# Variants of a nanobody against a THUMP domain

The surface this nanobody covers combines one face of a helix, a neighboring strand and nearby loops, with hydrophobic side chains lying among charged ones. It belongs to the THUMP domain of the probable tRNA sulfurtransferase from Sulfurisphaera tokodaii.

Target sequence: KGDFSKLSKVFGIASFSPADVISFSKLQDIVDFVKNKYAEKVKGKKFAIRVRRVGKHNFTSLDAAKVIGSSLYPYSSGVDLENPEIEIHVDIRQDYAYVYDKV

Starting nanobody sequence: EVQLLESGGGEVQPGGSLRLSCAASGFTFSDYYLSWYRQAPGKQREWVSTIIGEGRTEYAESVKGRFTISRDNAKNTLYLQMSSLRAEDTAVYYCAAILAYYPVDVRLNEDSYDYWGQGTLVTVKP

Predicted complex (target, then binder):
């Protein structure tokens, strides 16, 4: 009998949520969506943001992570880039983004 | 209000040692990643070292093996232990703090840092 929790620890298996797909015209559109989706979920938790970006934009991945992260930080218990309790992923394409998390 | 205050600078002979301190206030110290930068006369400010999280450290090649960065979250203080000092280490040393939300290159562009100290002068004289 394999205990899933033991297997997860041994192999480092993570649980990802389904992705939401959103259209955007400006970075703030992504920020608003992520804040609405995750403000309650980060309550009492240490979090991290993971941004991938493909396309031509007037912002960098670092810019995006900073603005998105700062919108959630007041609701959270802080940031932990090494061992976050929730890891929020934003995969940004030219005019749409995938938003999901890993616990 | 946020304050970063460096101390411990001074004059030292080549091969000598100094310990720099950076006292922090006005923010949640333990959440921030902390760096030392330095600026020699007539040169651009350059990255020296960063401490990430619970003791993960990175160093510029020019100081690796000679400098040790550390932090004391209980005292809200960042340290730089400098040994085997050389003339080229003469500079104003600055501490800086950043709240980063994802892993980035520890040699971050200095424009990315949230807070900077005023600096402390280290002079290595022959």
């Amino acid at each position: 009998k394999g205990d899933f929790s033991k297997l997860s620890k041994v192999f480092g298996i993570a649980s990802f949520s389904p992705a939401d797909v959103i259209s955007f015209s400006k970075l703030q559109d992504i920020v608003d969506f992520v804040k609405n989706k995750y403000a309650e979920k980060v309550k009492g938790k240490k979090f991290a943001i993971r941004v991938r970006r493909v396309g031509k934009h007037n912002f960098t991945s670092l810019d995006a992570a900073k603005v998105i992260g700062s919108s959630l930080y007041p609701y959270s218990s802080g940031v932990d880039l090494e061992n976050p309790e929730i890891e929020i992923h934003v995969d940004i394409r030219q005019d749409y983004a995938y938003v999901y998390d890993k616990v | 209000e946020v304050q970063l205050l460096e101390s411990g600078g001074g004059e030292v002979q080549p091969g000598g040692s100094l310990r720099l301190s950076c006292a922090a206030s006005g923010f949640t110290f333990s959440d921030y990643y902390l760096s030392w930068y330095r600026q020699a006369p007539g040169k651009q400010r350059e990255w020296v070292s960063t401490i990430i999280g619970e003791g993960r450290t990175e160093y510029a090649e020019s100081v690796k093996g000679r400098f040790t960065i550390s932090r004391d979250n209980a005292k809200n203080t960042l340290y730089l232990q400098m040994s085997s000092l050389r003339a080229e280490d003469t500079a104003v040393y600055y501490c800086a703090a950043i709240l980063a939300y994802y892993p980035v290159d520890v040699r971050l562009n200095e424009d990315s840092y949230d807070y900077w100290g005023q600096g402390t002068l280290v002079t290595v004289k022959p």

All structures, and all verdicts on whether a change helps, hurts or preserves binding, are computed rather than measured. Numbering runs sequentially along each chain and follows no antibody scheme. Residues are the binder's unless marked as the target's. Each variant is made from, and compared with, the parent sequence, meaning the best design so far.

## 1. P103->V

The P103->V variant's predicted affinity sinks far below that of the parent sequence. P103, in CDR3, rests against target L81, and with valine no reliable bound structure emerges. Valine is also hydrophobic, so that property alone seems insufficient here. Proline stays.

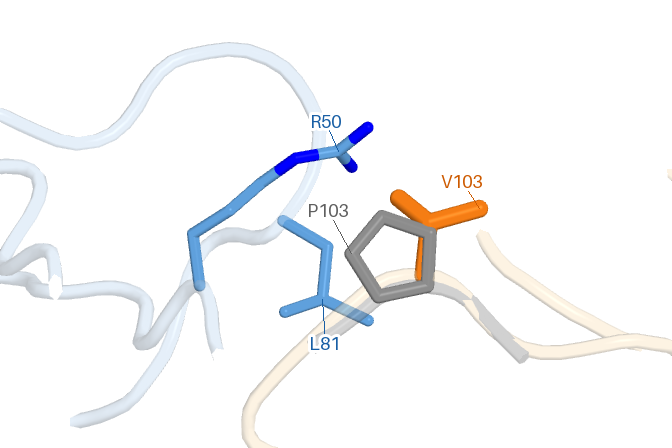
P103->V beside target R50 and L81, with the old side chain in gray, the new one in orange and target residues in blue. Throughout, dashed lines are the polar contacts of just the one model drawn; the text goes by what most predictions agree on, which may be fewer bonds.

## 2. A100->M and P103->S

With A100->M and P103->S, the computed binding outlook is negative. In CDR3, A100 only grazes target V79 and L81, while P103 leans on the latter. The variant cannot be placed with confidence, leaving each change's share unclear, and neither is kept.

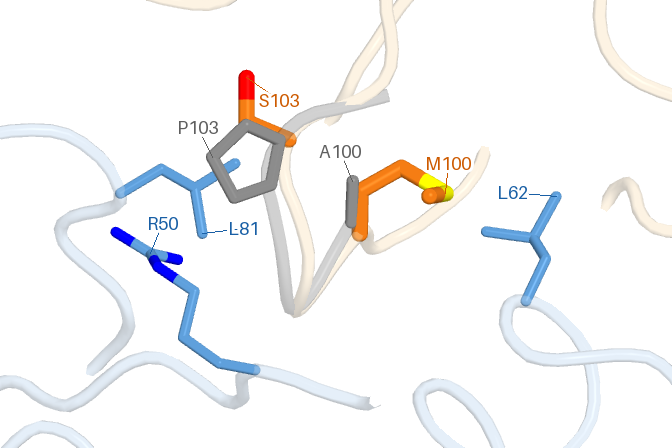
A100->M and P103->S near target R50, L62 and L81.

## 3. P103->S

The predicted effect of P103->S alone on affinity is strongly detrimental, so the parent sequence stands. No clear binding mode appears; small, polar serine may cover target L81 poorly. The milder loss in variant 2 hints that methionine at position 100 partly compensates.

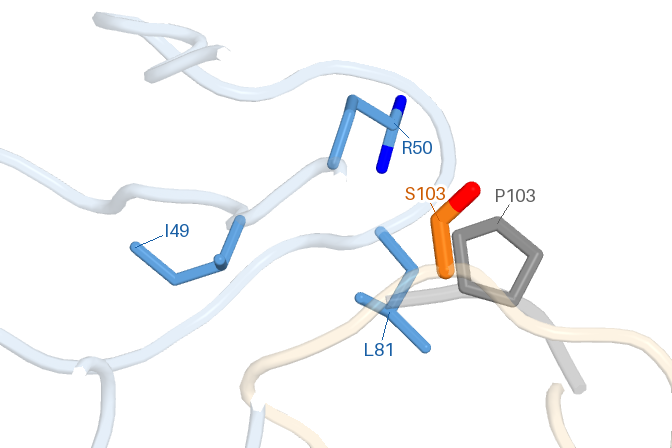
P103->S with target I49, R50 and L81.

## 4. E54->S and Y101->F

After E54->S and Y101->F, modelled binding is better than that of the parent sequence, and both changes are carried forward. In CDR2, E54 has no stable partner, whereas S54 hydrogen-bonds to target E82, perhaps also relieving repulsion between acids.

In CDR3, F101 sits where tyrosine does, against target F47, I49, K66, G69, S70, Y73 and V79, and keeps the backbone-to-backbone hydrogen bond with target I49. This variant alone cannot divide the credit.

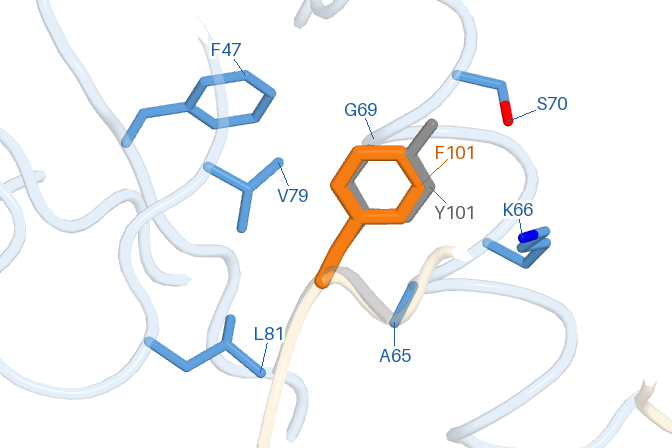
Y101->F among target F47, A65, K66, G69, S70, V79 and L81.

## 5. I52->H and F101->Y

Applied together, I52->H and F101->Y are predicted to disfavor binding strongly. I52, in CDR2, only brushes target E82, while F101 lies between the target's helix and strand. Both replacements add polarity, but without a dependable structure the cause remains open. Both are dropped.

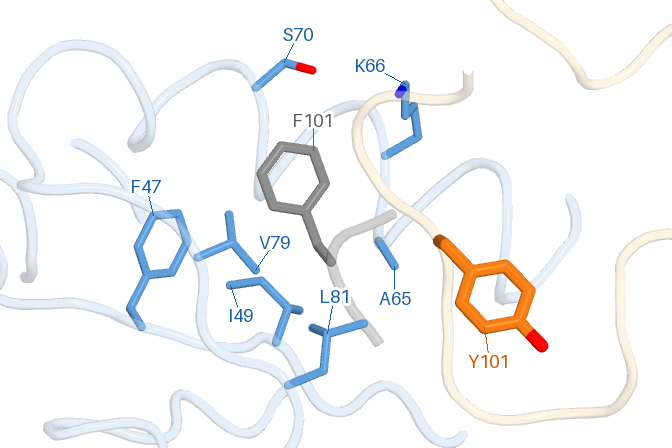
F101->Y laid onto the parent's pose, near target F47, I49, K66 and V79.

## 6. F101->Y

The F101->Y variant's modelled engagement with the target weakens, so F101 stays. The ring keeps its partners, although neighboring Y102 loses contact with target S61. This isolates a benefit of phenylalanine, plausibly because a hydroxyl is costly to bury in a largely nonpolar pocket. It also suggests that H52 adds to the damage in variant 5.

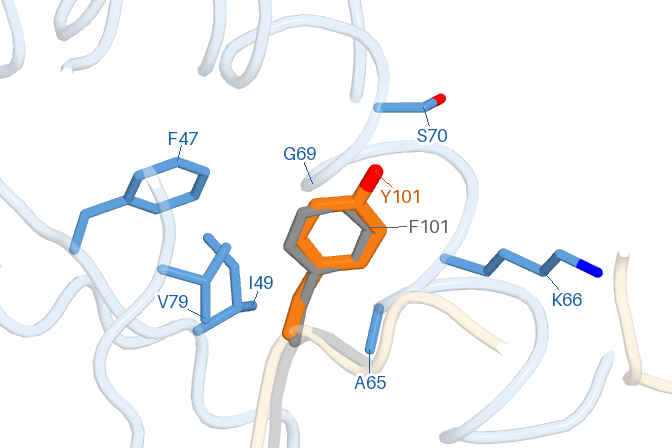
F101->Y among target F47, I49, A65, K66, G69, S70 and V79.

## 7. D31->N and S112->D

With D31->N and S112->D, predicted affinity falls far below that of the parent sequence. D31, in CDR1, lies against target Y73 and hydrogen-bonds to it, while S112, in CDR3, skims target L62. The variant has no trustworthy placement. A charge beside leucine may be unfavorable, but the two changes are confounded here, and neither is kept.

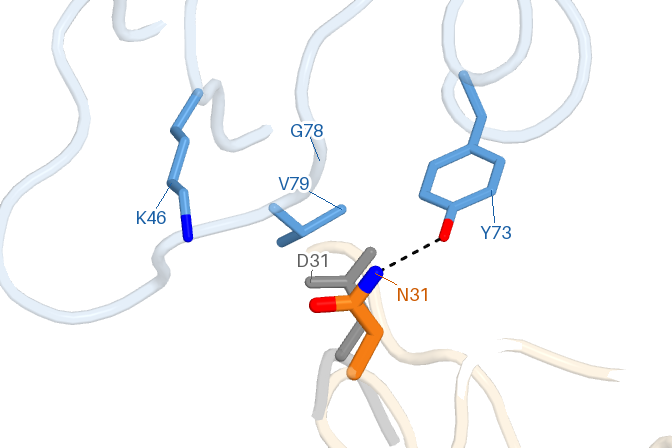
D31->N near target K46, Y73, G78 and V79.

## 8. I98->A

For I98->A, the computed binding outlook is negative, and isoleucine remains. Shortening this CDR3 residue removes its faint contact with target K66, and Y102 moves its hydrogen bond from the backbone of target L62 to that of target V51. The bulk of I98 may therefore help position the loop.

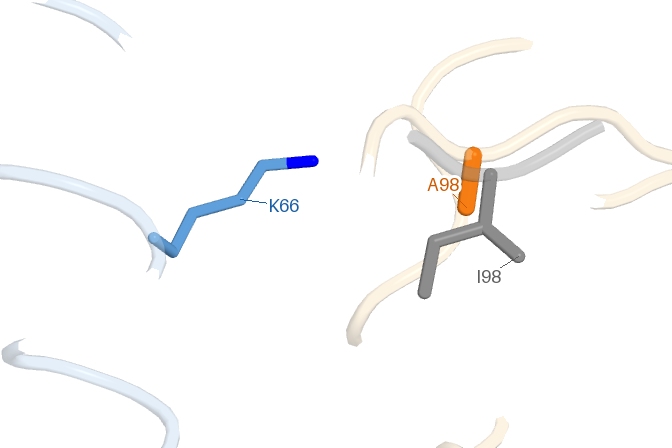
I98->A beside target K66.

## 9. D31->T

The expected effect of D31->T on affinity is severely detrimental, so D31 is retained. No convincing complex forms in the model. Threonine is neutral and branches close to the backbone, so it may not reproduce aspartate's hydrogen bond and fit against target Y73.

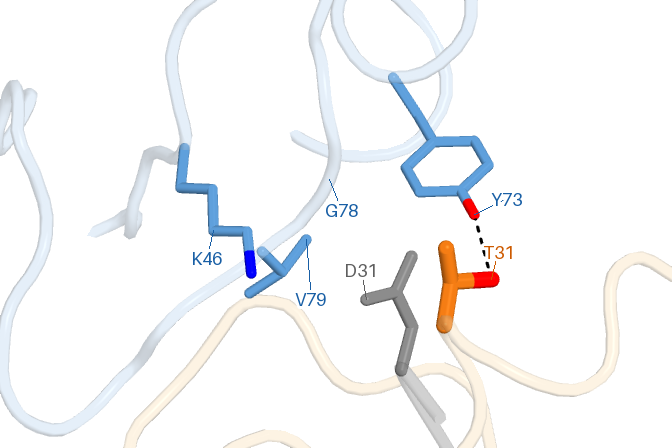
D31->T with target K46, Y73, G78 and V79.

## 10. L99->M and S112->M

After L99->M and S112->M, both in CDR3, predicted binding is worse than that of the parent sequence. M99 preserves leucine's backbone hydrogen bond to target K66 and its contact with target Y73, and M112 meets target L62 more fully than serine does.

However, Y102 loses its contact with target S61 and its hydrogen bond to the backbone of target L62. A local gain may thus come at a neighbor's expense. Neither change is kept.

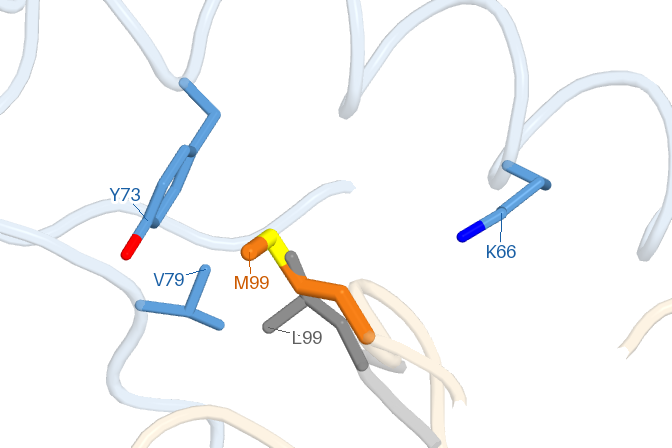
L99->M near target K66, Y73 and V79.

## 11. A100->L

Applied to the parent sequence, A100->L is predicted to favor binding, and it is carried forward. Like alanine, leucine only grazes target V79 and L81, but it also just reaches target L62. Elsewhere, D31 gains contact with target V79 while Y102 loses target S61. A larger nonpolar side chain may help seat CDR3, consistent with the hint from methionine earlier.

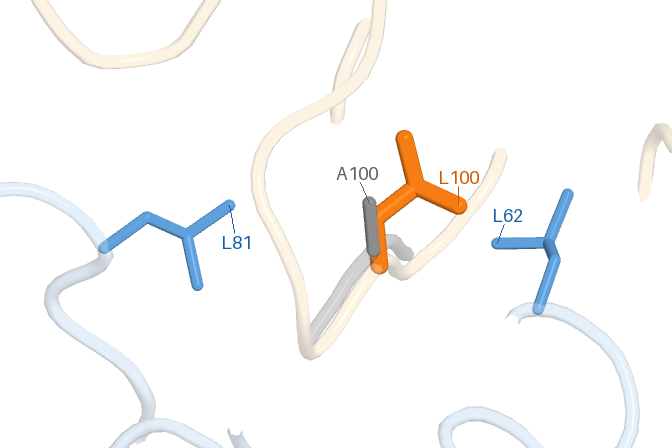
A100->L with target L62 and L81.

## 12. L100->D

The L100->D variant's modelled engagement with the target fades sharply, so leucine stays. The light contacts with target L62, V79 and L81 give way to an uncertain placement. Those neighbors are all hydrophobic and probably offer a carboxylate nothing in exchange for the water it must shed.

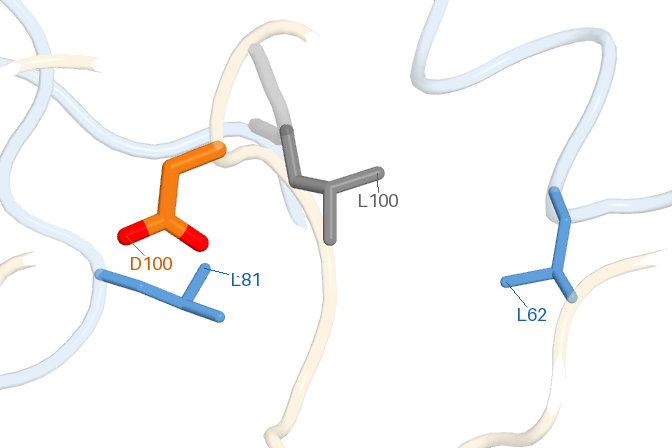
L100->D with target L62 and L81.

## 13. P103->R

The P103->R variant's predicted affinity stays about level with that of the parent sequence, which keeps proline. Arginine also rests on target L81, perhaps using the long hydrocarbon stretch that valine and serine lack. Proline's ring therefore seems dispensable, at least in this later background.

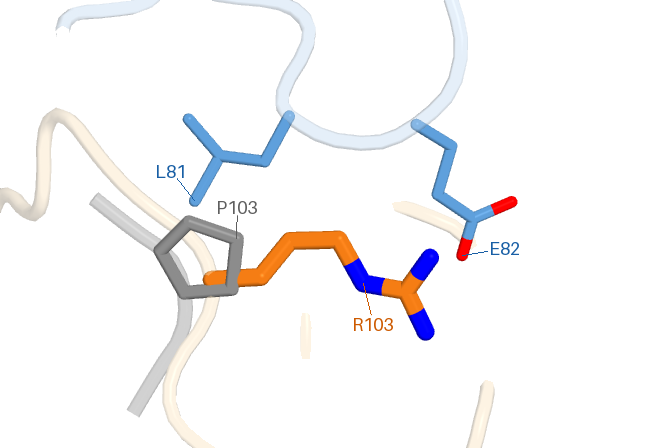
P103->R beside target L81 and E82.

## 14. L99->P and F101->Y

With L99->P and F101->Y, the computed binding outlook is strongly negative, and both are discarded. The model settles on no clear complex. Tyrosine is already unfavorable alone, and proline, which restricts the backbone and lacks an amide hydrogen, may further disturb the hold of position 99 on target K66 and Y73.

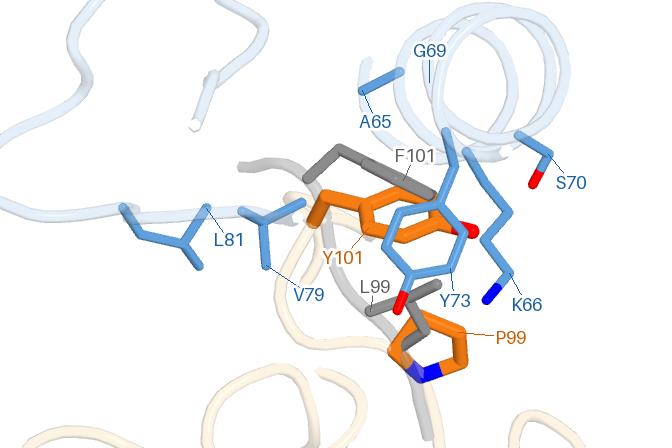
L99->P and F101->Y laid onto the parent's pose, near target K66, S70, Y73 and V79.

## 15. D31->N

The expected effect of D31->N alone on affinity is detrimental, so aspartate stays. Asparagine keeps the hydrogen bond to target Y73 and the packing against target Y73 and V79, so the contacts do not explain the loss. The negative charge may matter, given that target K46 is nearby.

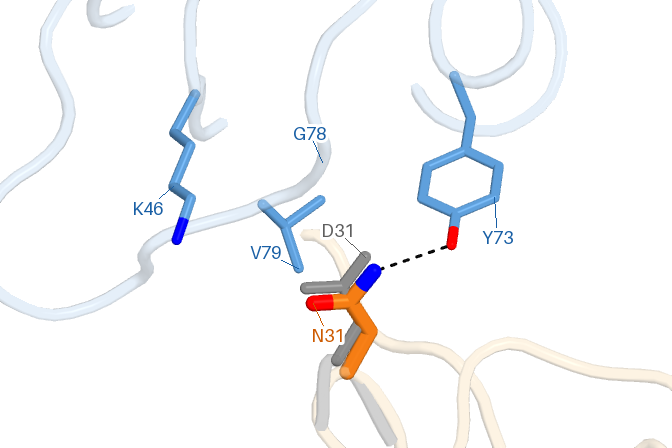
D31->N beside target K46, Y73, G78 and V79.

## 16. I52->T

After I52->T, predicted binding is better than that of the parent sequence, and the change is carried forward. In this background neither residue touches the target consistently, so contacts offer no explanation. The smaller, more polar threonine might influence how CDR2 sits.

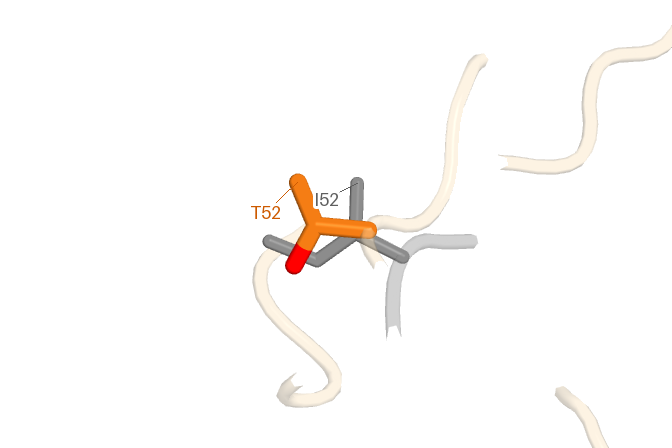
I52->T, with no target residue close enough to be drawn.

## 17. Y33->P and L100->P

Applied together, Y33->P and L100->P are expected to disfavor binding greatly, and neither is adopted. Y33, in CDR1, packs against target L81, which L100 also brushes. No reliable structure results. The prolines may distort their loops as well as uncover that leucine, but their effects cannot be separated.

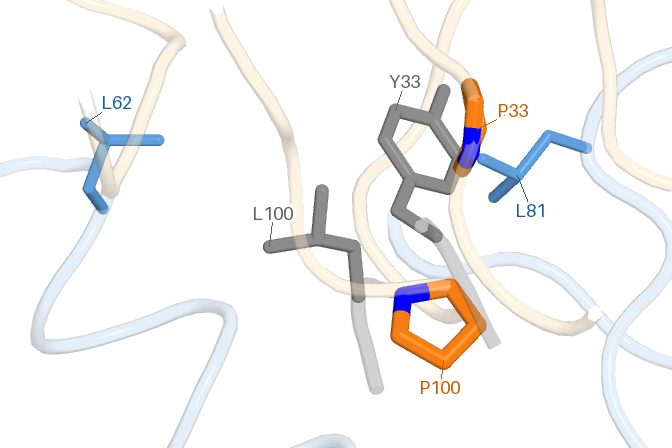
Y33->P and L100->P near target L62 and L81.

## 18. Y102->H and D114->Q

With Y102->H and D114->Q, both in CDR3, modelled engagement with the target declines. Y102 by now lies against target R50, whereas histidine contacts target A65. Glutamine gives up the salt bridge from D114 to target K66, and the backbone hydrogen bond between L99 and that lysine also disappears. Releasing the lysine is a plausible cost, though neither change is isolated. Both are dropped.

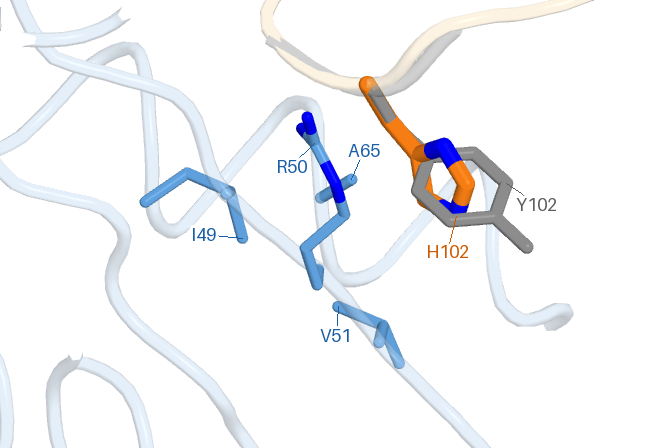
Y102->H with target I49, R50, V51 and A65.

## 19. F101->D

The F101->D variant's predicted affinity drops far below that of the parent sequence, so phenylalanine remains. Its ring fills the pocket between helix and strand, now touching target A65 too, whereas aspartate yields no credible bound arrangement. A short, charged side chain presumably leaves that space unfilled and is costly to bury.

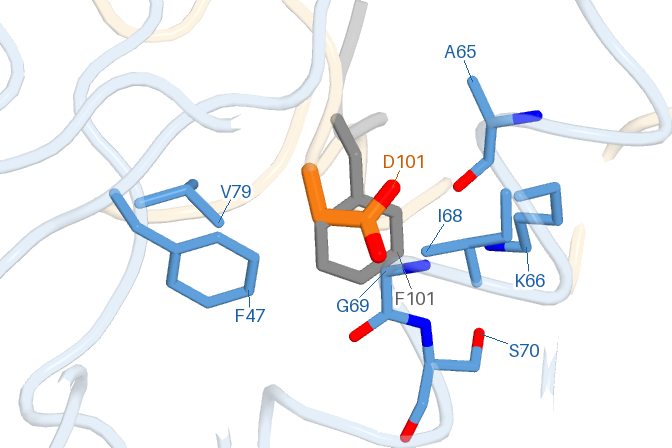
F101->D laid onto the parent's pose, near target F47, A65, K66, I68 and V79.

## The final design and what the target wants

The best design overall is variant 16, carrying I52->T, E54->S, A100->L and Y101->F. Its predicted binding is far better than that of the start, and its interface is modelled with moderate confidence.

Final sequence: EVQLLESGGGEVQPGGSLRLSCAASGFTFSDYYLSWYRQAPGKQREWVSTITGSGRTEYAESVKGRFTISRDNAKNTLYLQMSSLRAEDTAVYYCAAILLFYPVDVRLNEDSYDYWGQGTLVTVKP

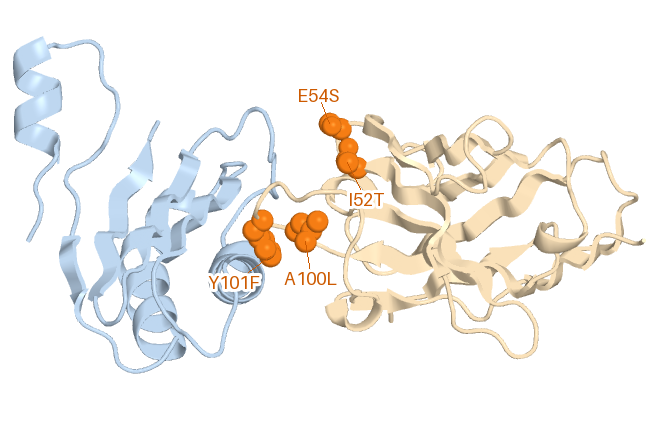
The final complex, with the target in pale blue, the binder in pale orange and side chains that differ from the start as orange spheres.

The predictions favor an interface centered on phenylalanine at position 101, with its ring between the target's helix and strand and its backbone bonded to target I49. Around it, they favor leucine at 100, isoleucine over alanine at 98, and aspartate at 31, which joins L99 against target Y73. Target L81 is covered by Y33 and by proline or arginine at 103, and Y102 rests on target R50.

Among the polar contacts, the favored design pairs D114 with target K66 and S54 with target E82, although neither is tested alone. Threonine is preferred to isoleucine at 52 despite having no steady contact.

The predictions argue against aspartate at 100 or 101, tyrosine at 101, valine or serine at 103, and asparagine or threonine at 31. Prolines at 33, 99 and 100 also look risky, though that evidence comes only from paired changes.